User: The target is a DUF4019 domain-containing protein from an unclassified Pseudoxanthomonas, possibly one domain of it: MAAMRFIKAIERGQHGVLWDAASDAIRTSTPRDLFISSLAHRHHVLGRGLGRRWTAVRVDQPVRADRLPGTYALLEFSVSFGEGARHREMVTLRREEQGIWRLAGYGIRAA

The starting binder is a nanobody, numbered sequentially along its chain: DVQLVESGGGLVQPGGSLRLSCAASESTLSLYEVAWYRQGPGEQRELVAVIFSNGNTYYADSVKGRFTISRDNAKNMVYLLMSNLRPEDTAVYYCNRDLFGPWGQGTQVTVSS

Backbone model:
């Protein structure tokens, strides 16, 4: 599954590879250095996710001026960072040409 | 799909203070990792401050000790309190909860005498 590939790259700290493979939705709006440094700070502060479990998926075709047109999938995971703290992790993918899903967003919240 | 709206910008003299607000249509913004960014004239967007989902914070070296990121769960808001403002803090400020999601219009901060 495409989302797990991106999650594994995040866990391994391979943030440059993530940007290189990301959707135009990210690459046209977020400088590569900003993307890499933002993920590195989060990885430093939160560390590796443990016990990740896929909990939800939603597919949508939003019509918004601030988002590239297309089909988007939002996948949600339950994950722990450190001792006992559960978080909700949201991976957004956009369907690109040829049906390939690419990273279009990544959010984390407290449970 | 969530849209974030930045507000609270304005014209202020050096040494002054402003509080920026980040609001969302969704009631859980204050539970998210949220970051403030800024982009000055002719410059690339840069990270200013982060409040992580575990409550920890990060500040860029250029703003440490002057800016404070915080959240108010009751109002579902994230704030950036800017103190001792300098002309180099002049920029459009943006908040984002999806590190790589779409950018809003931002709120202009201008520090000038």

How does it sit?

Model: Every structure and binding outcome here is computed, not measured. CDR1 runs along the target strand at I108 to A110, making backbone hydrogen bonds. CDR2 covers the target helix at H41 to L46 and reaches H87. CDR3 lies against target I26, F35, L39 and Y106, and extends to the loop at D66 and R67.

User: Rate Y32W/F52Y as a change to binding.

Model: Beneficial, the predictions say. In CDR1, W32 keeps target M90 and R109 and adds G107 and I108, plausibly because its larger ring covers more strand. In CDR2, Y52 keeps target R42 and V45 but leaves H41. Either mutation could be responsible, and this variant becomes the working design.

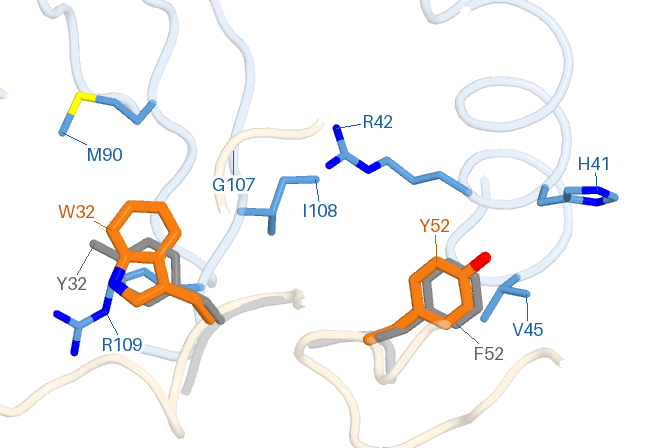
Y32W/F52Y near target R42, V45, M90 and G107 to R109, with old side chains gray, new ones orange and target residues blue. In every panel, a dashed line is a polar contact in that particular model; the text goes by what most predictions agree on, which may be fewer bonds.

User: Describe the binding consequence of N56K/P102I.

Model: None, as modelled. K56 in CDR2 still touches target V45, and I102 in CDR3 meets target D66 and R67 as proline does. The working design stays.

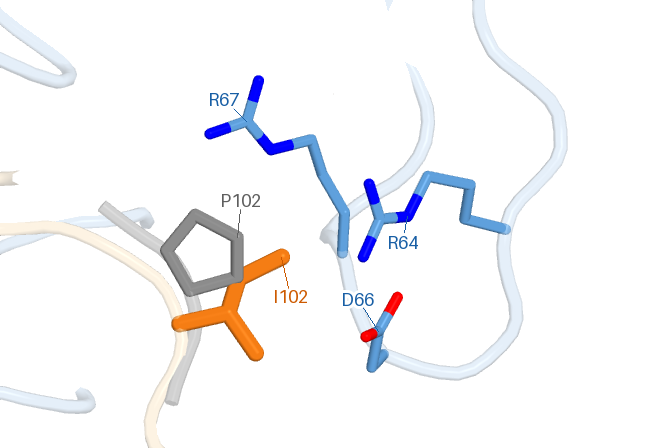
P102I beside target R64, D66 and R67.

User: Is F100Q/P102T tolerated without loss of affinity?

Model: Yes, with predicted affinity about unchanged. In CDR3, Q100 gives up phenylalanine's hydrophobic contacts with target I26, F35 and L39 but hydrogen-bonds to R67. T102 keeps only target R67, while binder G101 gains a backbone hydrogen bond to target S29. Gains may offset losses, and neither mutation is kept.

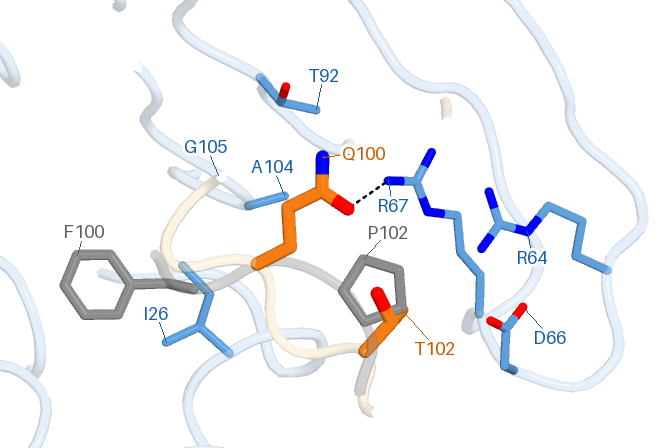
F100Q/P102T with target I26, D66, R67 and G105.

User: Does Y58W/D98T hurt or help?

Model: It is predicted to help. W58 in CDR2 lies against target H41 and hydrogen-bonds to it, as tyrosine does. Residue 98 in CDR3 only grazes target Y106 either way. Binder Y37 gains a hydrogen bond to target S38, but the mutated residues' own contacts explain little. Both join the working design.

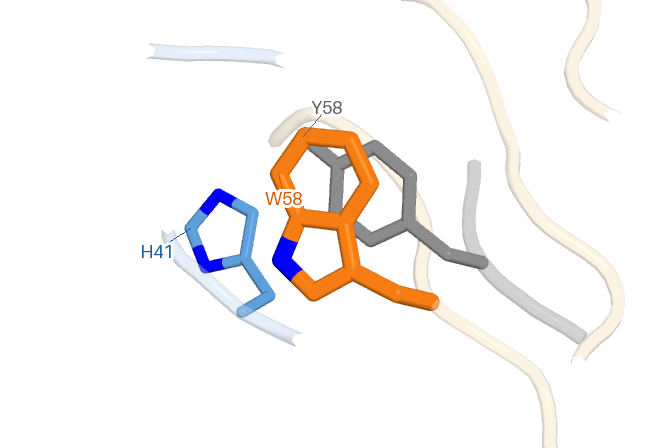
Y58W beside target H41.

User: How would you rate W32V/N56D?

Model: Harmful, by prediction. V32 loses target M90 and G107, and neighboring binder L31 loses its backbone hydrogen bond to target A110. D56 still touches target V45. Valine may be too small to seat CDR1, and the variant is dropped.

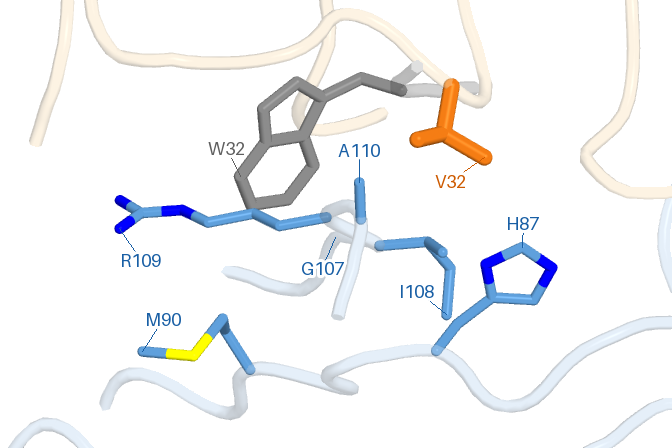
W32V with target M90 and G107 to A110.

User: Briefly, what does E33Q/S53T do to binding?

Model: A large predicted decline. Q33 in CDR1 keeps the backbone bond to target I108 but, being uncharged, loses the salt bridge with R42. T53 in CDR2 retains serine's hydrogen bond to target H87. The lost charge pair is a plausible cause, though threonine's extra methyl may also crowd the site.

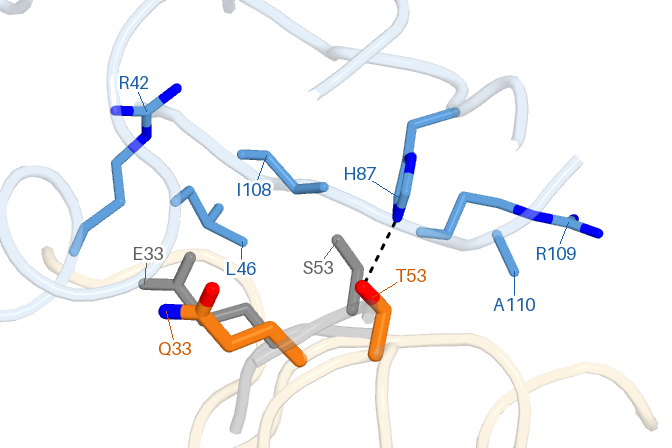
E33Q/S53T with target R42, H87 and I108.

User: Does affinity survive W32Y/W58Y?

Model: No, predicted affinity falls. Y32 loses target G107 and I108, while Y58 keeps its hold on target H41. This suggests at least one tryptophan matters, with the contacts pointing toward binder position 32. Both tryptophans stay.

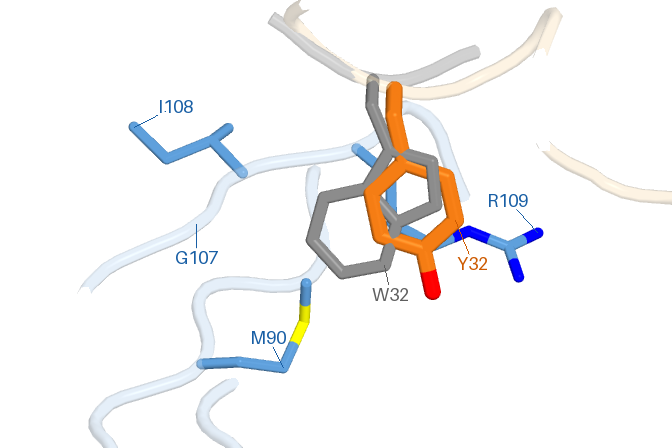
W32Y with target M90, G107, I108 and R109.

User: Say whether T28D/Y52Q hurts or helps.

Model: It hurts badly in the model. D28 in CDR1 loses threonine's faint contact with target R109. Q52 leaves target R42 and only brushes V45 and L46, and binder E33 loses its backbone bond to target I108. A flexible amide probably covers this greasy helix face less well than a ring.

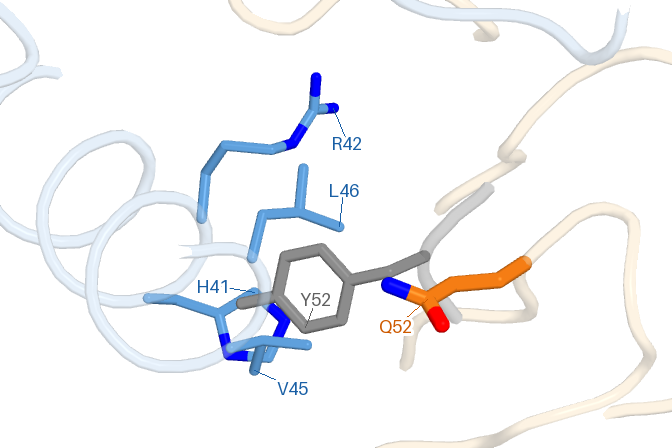
Y52Q with target R42, V45 and L46.

User: What is your rating of N54D/F100I?

Model: Very harmful, as computed. No reliable binding arrangement emerges, so new contacts cannot explain it. In the working design, N54 in CDR2 touches target L46, and F100 lies among target I26, F35, L39 and Y106. A charge beside leucine or a branched residue in CDR3 might fit poorly.

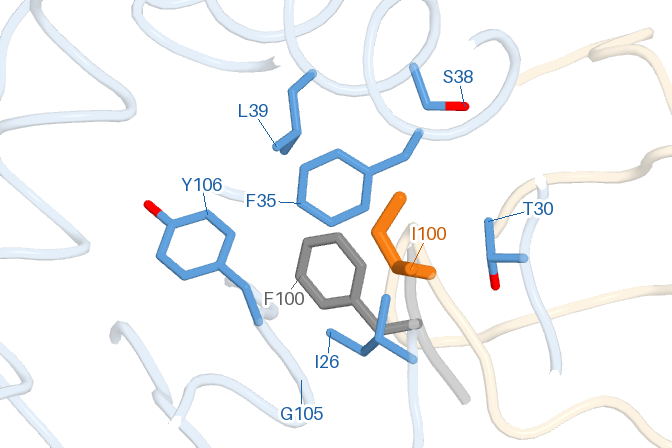
F100I with target I26, F35, L39 and Y106.

User: Sum up the effect of W32Y/S53R.

Model: A steep predicted decline, with no dependable placement on the target. Y32 still allows docking in other variants, so suspicion falls on arginine. It is long and positive, where serine fits between target H87, I108 and the likewise positive R109.

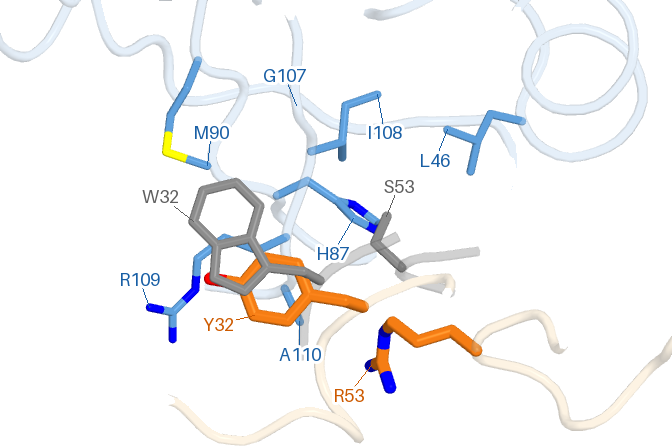
W32Y/S53R with target H87, M90, I108 and R109.

User: Is F100L/P102I tolerated?

Model: Yes, and predicted affinity even improves. L100 gives up the ring's hydrophobic contacts and makes a backbone hydrogen bond to target R67. I102 touches target D66 and R67, where proline now reaches only D66. Binder V2 and G101 gain backbone bonds to target R64 and S29, respectively, suggesting CDR3 resettles. P102I looks neutral alongside N56K, so the pairing may matter. Both enter the working design.

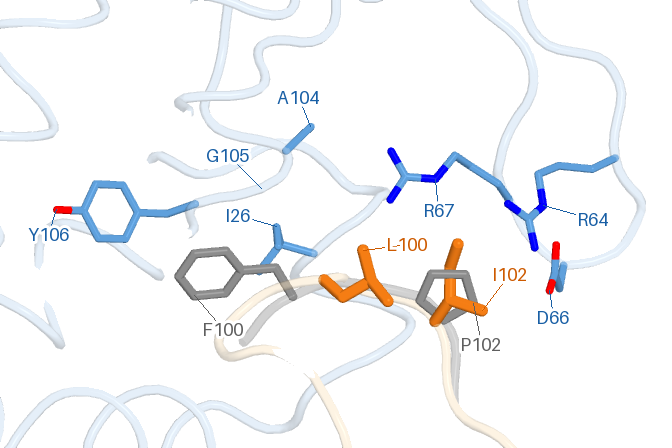
F100L/P102I with target I26, R64, D66 and R67.

User: Does E33D/S53Y help or hurt?

Model: It is expected to hurt greatly, and the model finds no convincing complex. Aspartate keeps the charge but may be too short for glutamate's salt bridge to target R42. Tyrosine may overfill serine's spot by target H87. Without contacts, both remain guesses.

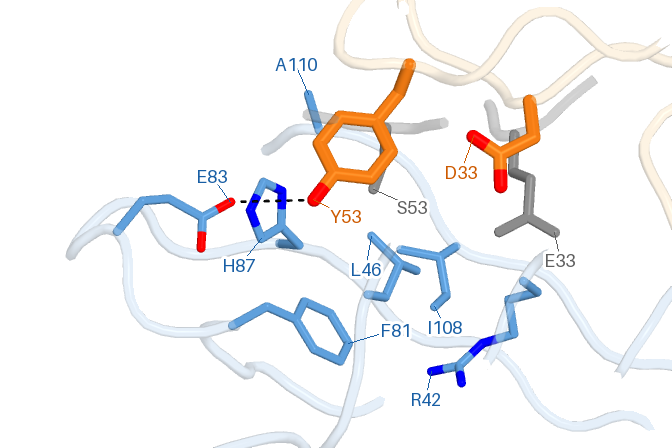
E33D/S53Y with target R42, H87 and I108.

User: Rate Y52T/N54S for binding.

Model: Strongly harmful, by prediction. T52 loses target R42 and scarcely reaches V45 and L46, while S54 lets go of L46. Binder W58 also loses its hydrogen bond to target H41. The shorter side chains seem to leave the helix poorly covered.

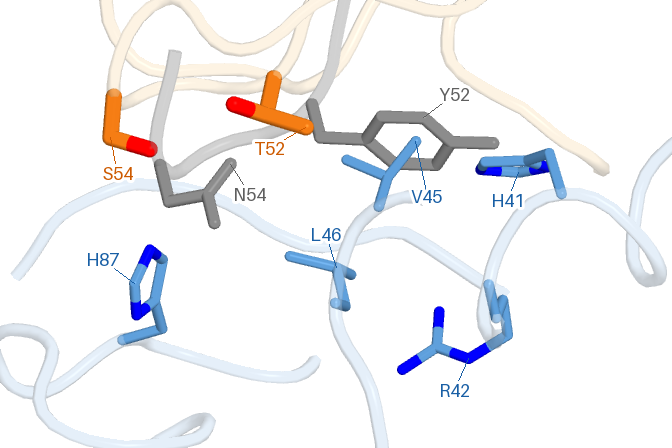
Y52T/N54S with target R42, V45 and L46.

User: What follows from W32Y/E33L?

Model: A severe computed decline, with no trustworthy bound structure. Tyrosine offers the target strand a smaller ring, and leucine cannot pair with target R42. Since Y32 docks elsewhere, losing glutamate is the likelier cause.

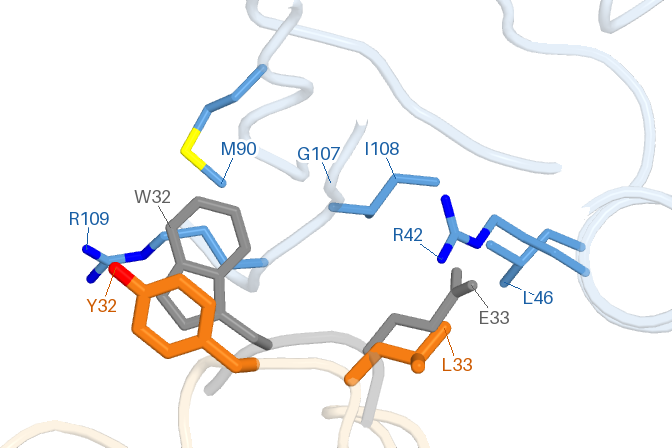
W32Y/E33L with target R42, M90 and I108.

User: Can the binder take W32M/L100Y without losing affinity?

Model: No, predicted affinity drops sharply. Of tryptophan's target partners, M32 keeps only R109. Y100 loses the backbone bond to target R67, and binder V2 loses its bond to target R64. Both CDR1 and CDR3 appear to loosen.

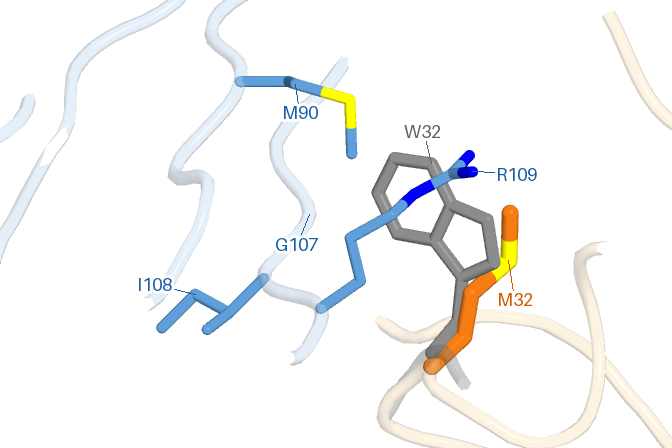
W32M with target M90, G107, I108 and R109.

User: Say whether T98M/I102V helps or hurts.

Model: Neither, as modelled. M98 trades threonine's contact with target S38 for G105 and Y106. The shorter V102 keeps target D66 but loses R67, and binder L100 loses its bond to that arginine. The changes may balance, and the working design stays.

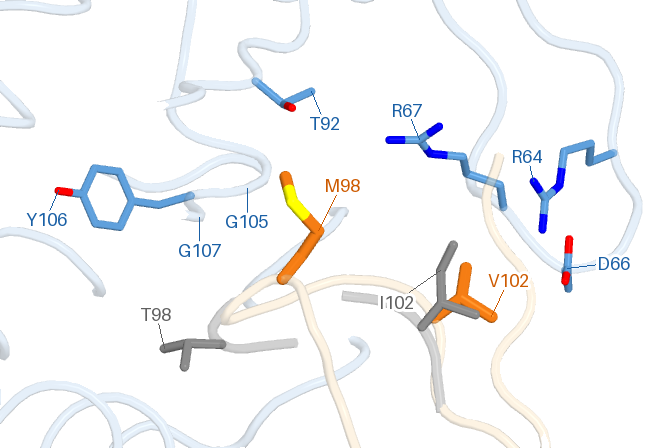
T98M/I102V with target D66, R67, G105 and Y106.

User: How does S53V/I102Q rate?

Model: Very harmful, the predictions say. V53 still touches target H87, I108 and R109 but has no hydroxyl to bond with H87. Q102 exchanges target D66 and R67 for a hydrogen bond to R64. Position 102 accepts several residues elsewhere, so losing serine seems the likelier cause.

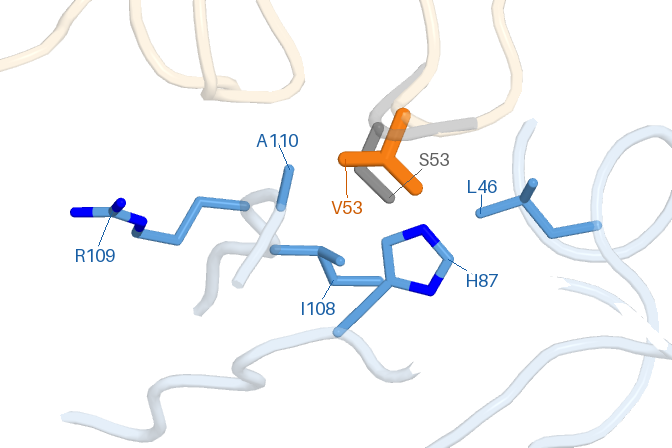
S53V with target H87, I108 and R109.

User: Give the consequence of L100E/G101L.

Model: Decline, as computed. E100 loses the backbone bond to target R67 and only grazes it, despite their opposite charges. L101 reaches target I26 and T30 but loses glycine's backbone bond to S29. CDR3 may need glycine's flexibility here, and the variant is dropped.

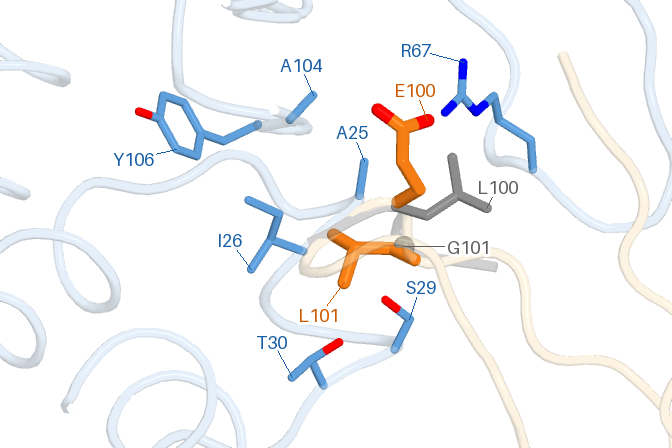
L100E/G101L with target I26, S29, T30 and R67.

User: Which design is best overall?

Model: The working design, carrying Y32W/F52Y/Y58W/D98T/F100L/P102I. It is predicted to bind far better than the start, with a confidently modelled interface: DVQLVESGGGLVQPGGSLRLSCAASESTLSLWEVAWYRQGPGEQRELVAVIYSNGNTWYADSVKGRFTISRDNAKNMVYLLMSNLRPEDTAVYYCNRTLLGIWGQGTQVTVSS

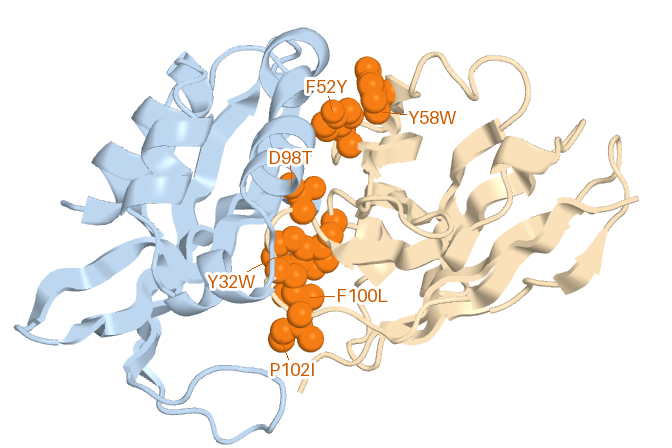
The whole final complex, with the target pale blue, the binder pale orange and side chains that differ from the start as orange spheres.

User: What does this target want from a binder?

Model: Since mutations come in pairs, single-position preferences are inferences. The predictions favor tryptophan at binder 32 across target M90 and G107 to R109, glutamate at 33 to pair with target R42, and a small serine at 53 bonding to target H87. They favor aromatic rings at binder 52 and 58 along the target helix from H41 to L46, with N54 retained beside L46.

In CDR3, they favor L100, G101 and I102 together, with backbone bonds to target R67 and S29, while the unmutated L99 rests against target F35, L39 and Y106. Binder positions 56, 98 and 102 look more forgiving. The predictions argue against shrinking binder 32, removing the ring at 52, shortening or neutralizing E33, and putting anything larger than serine at 53.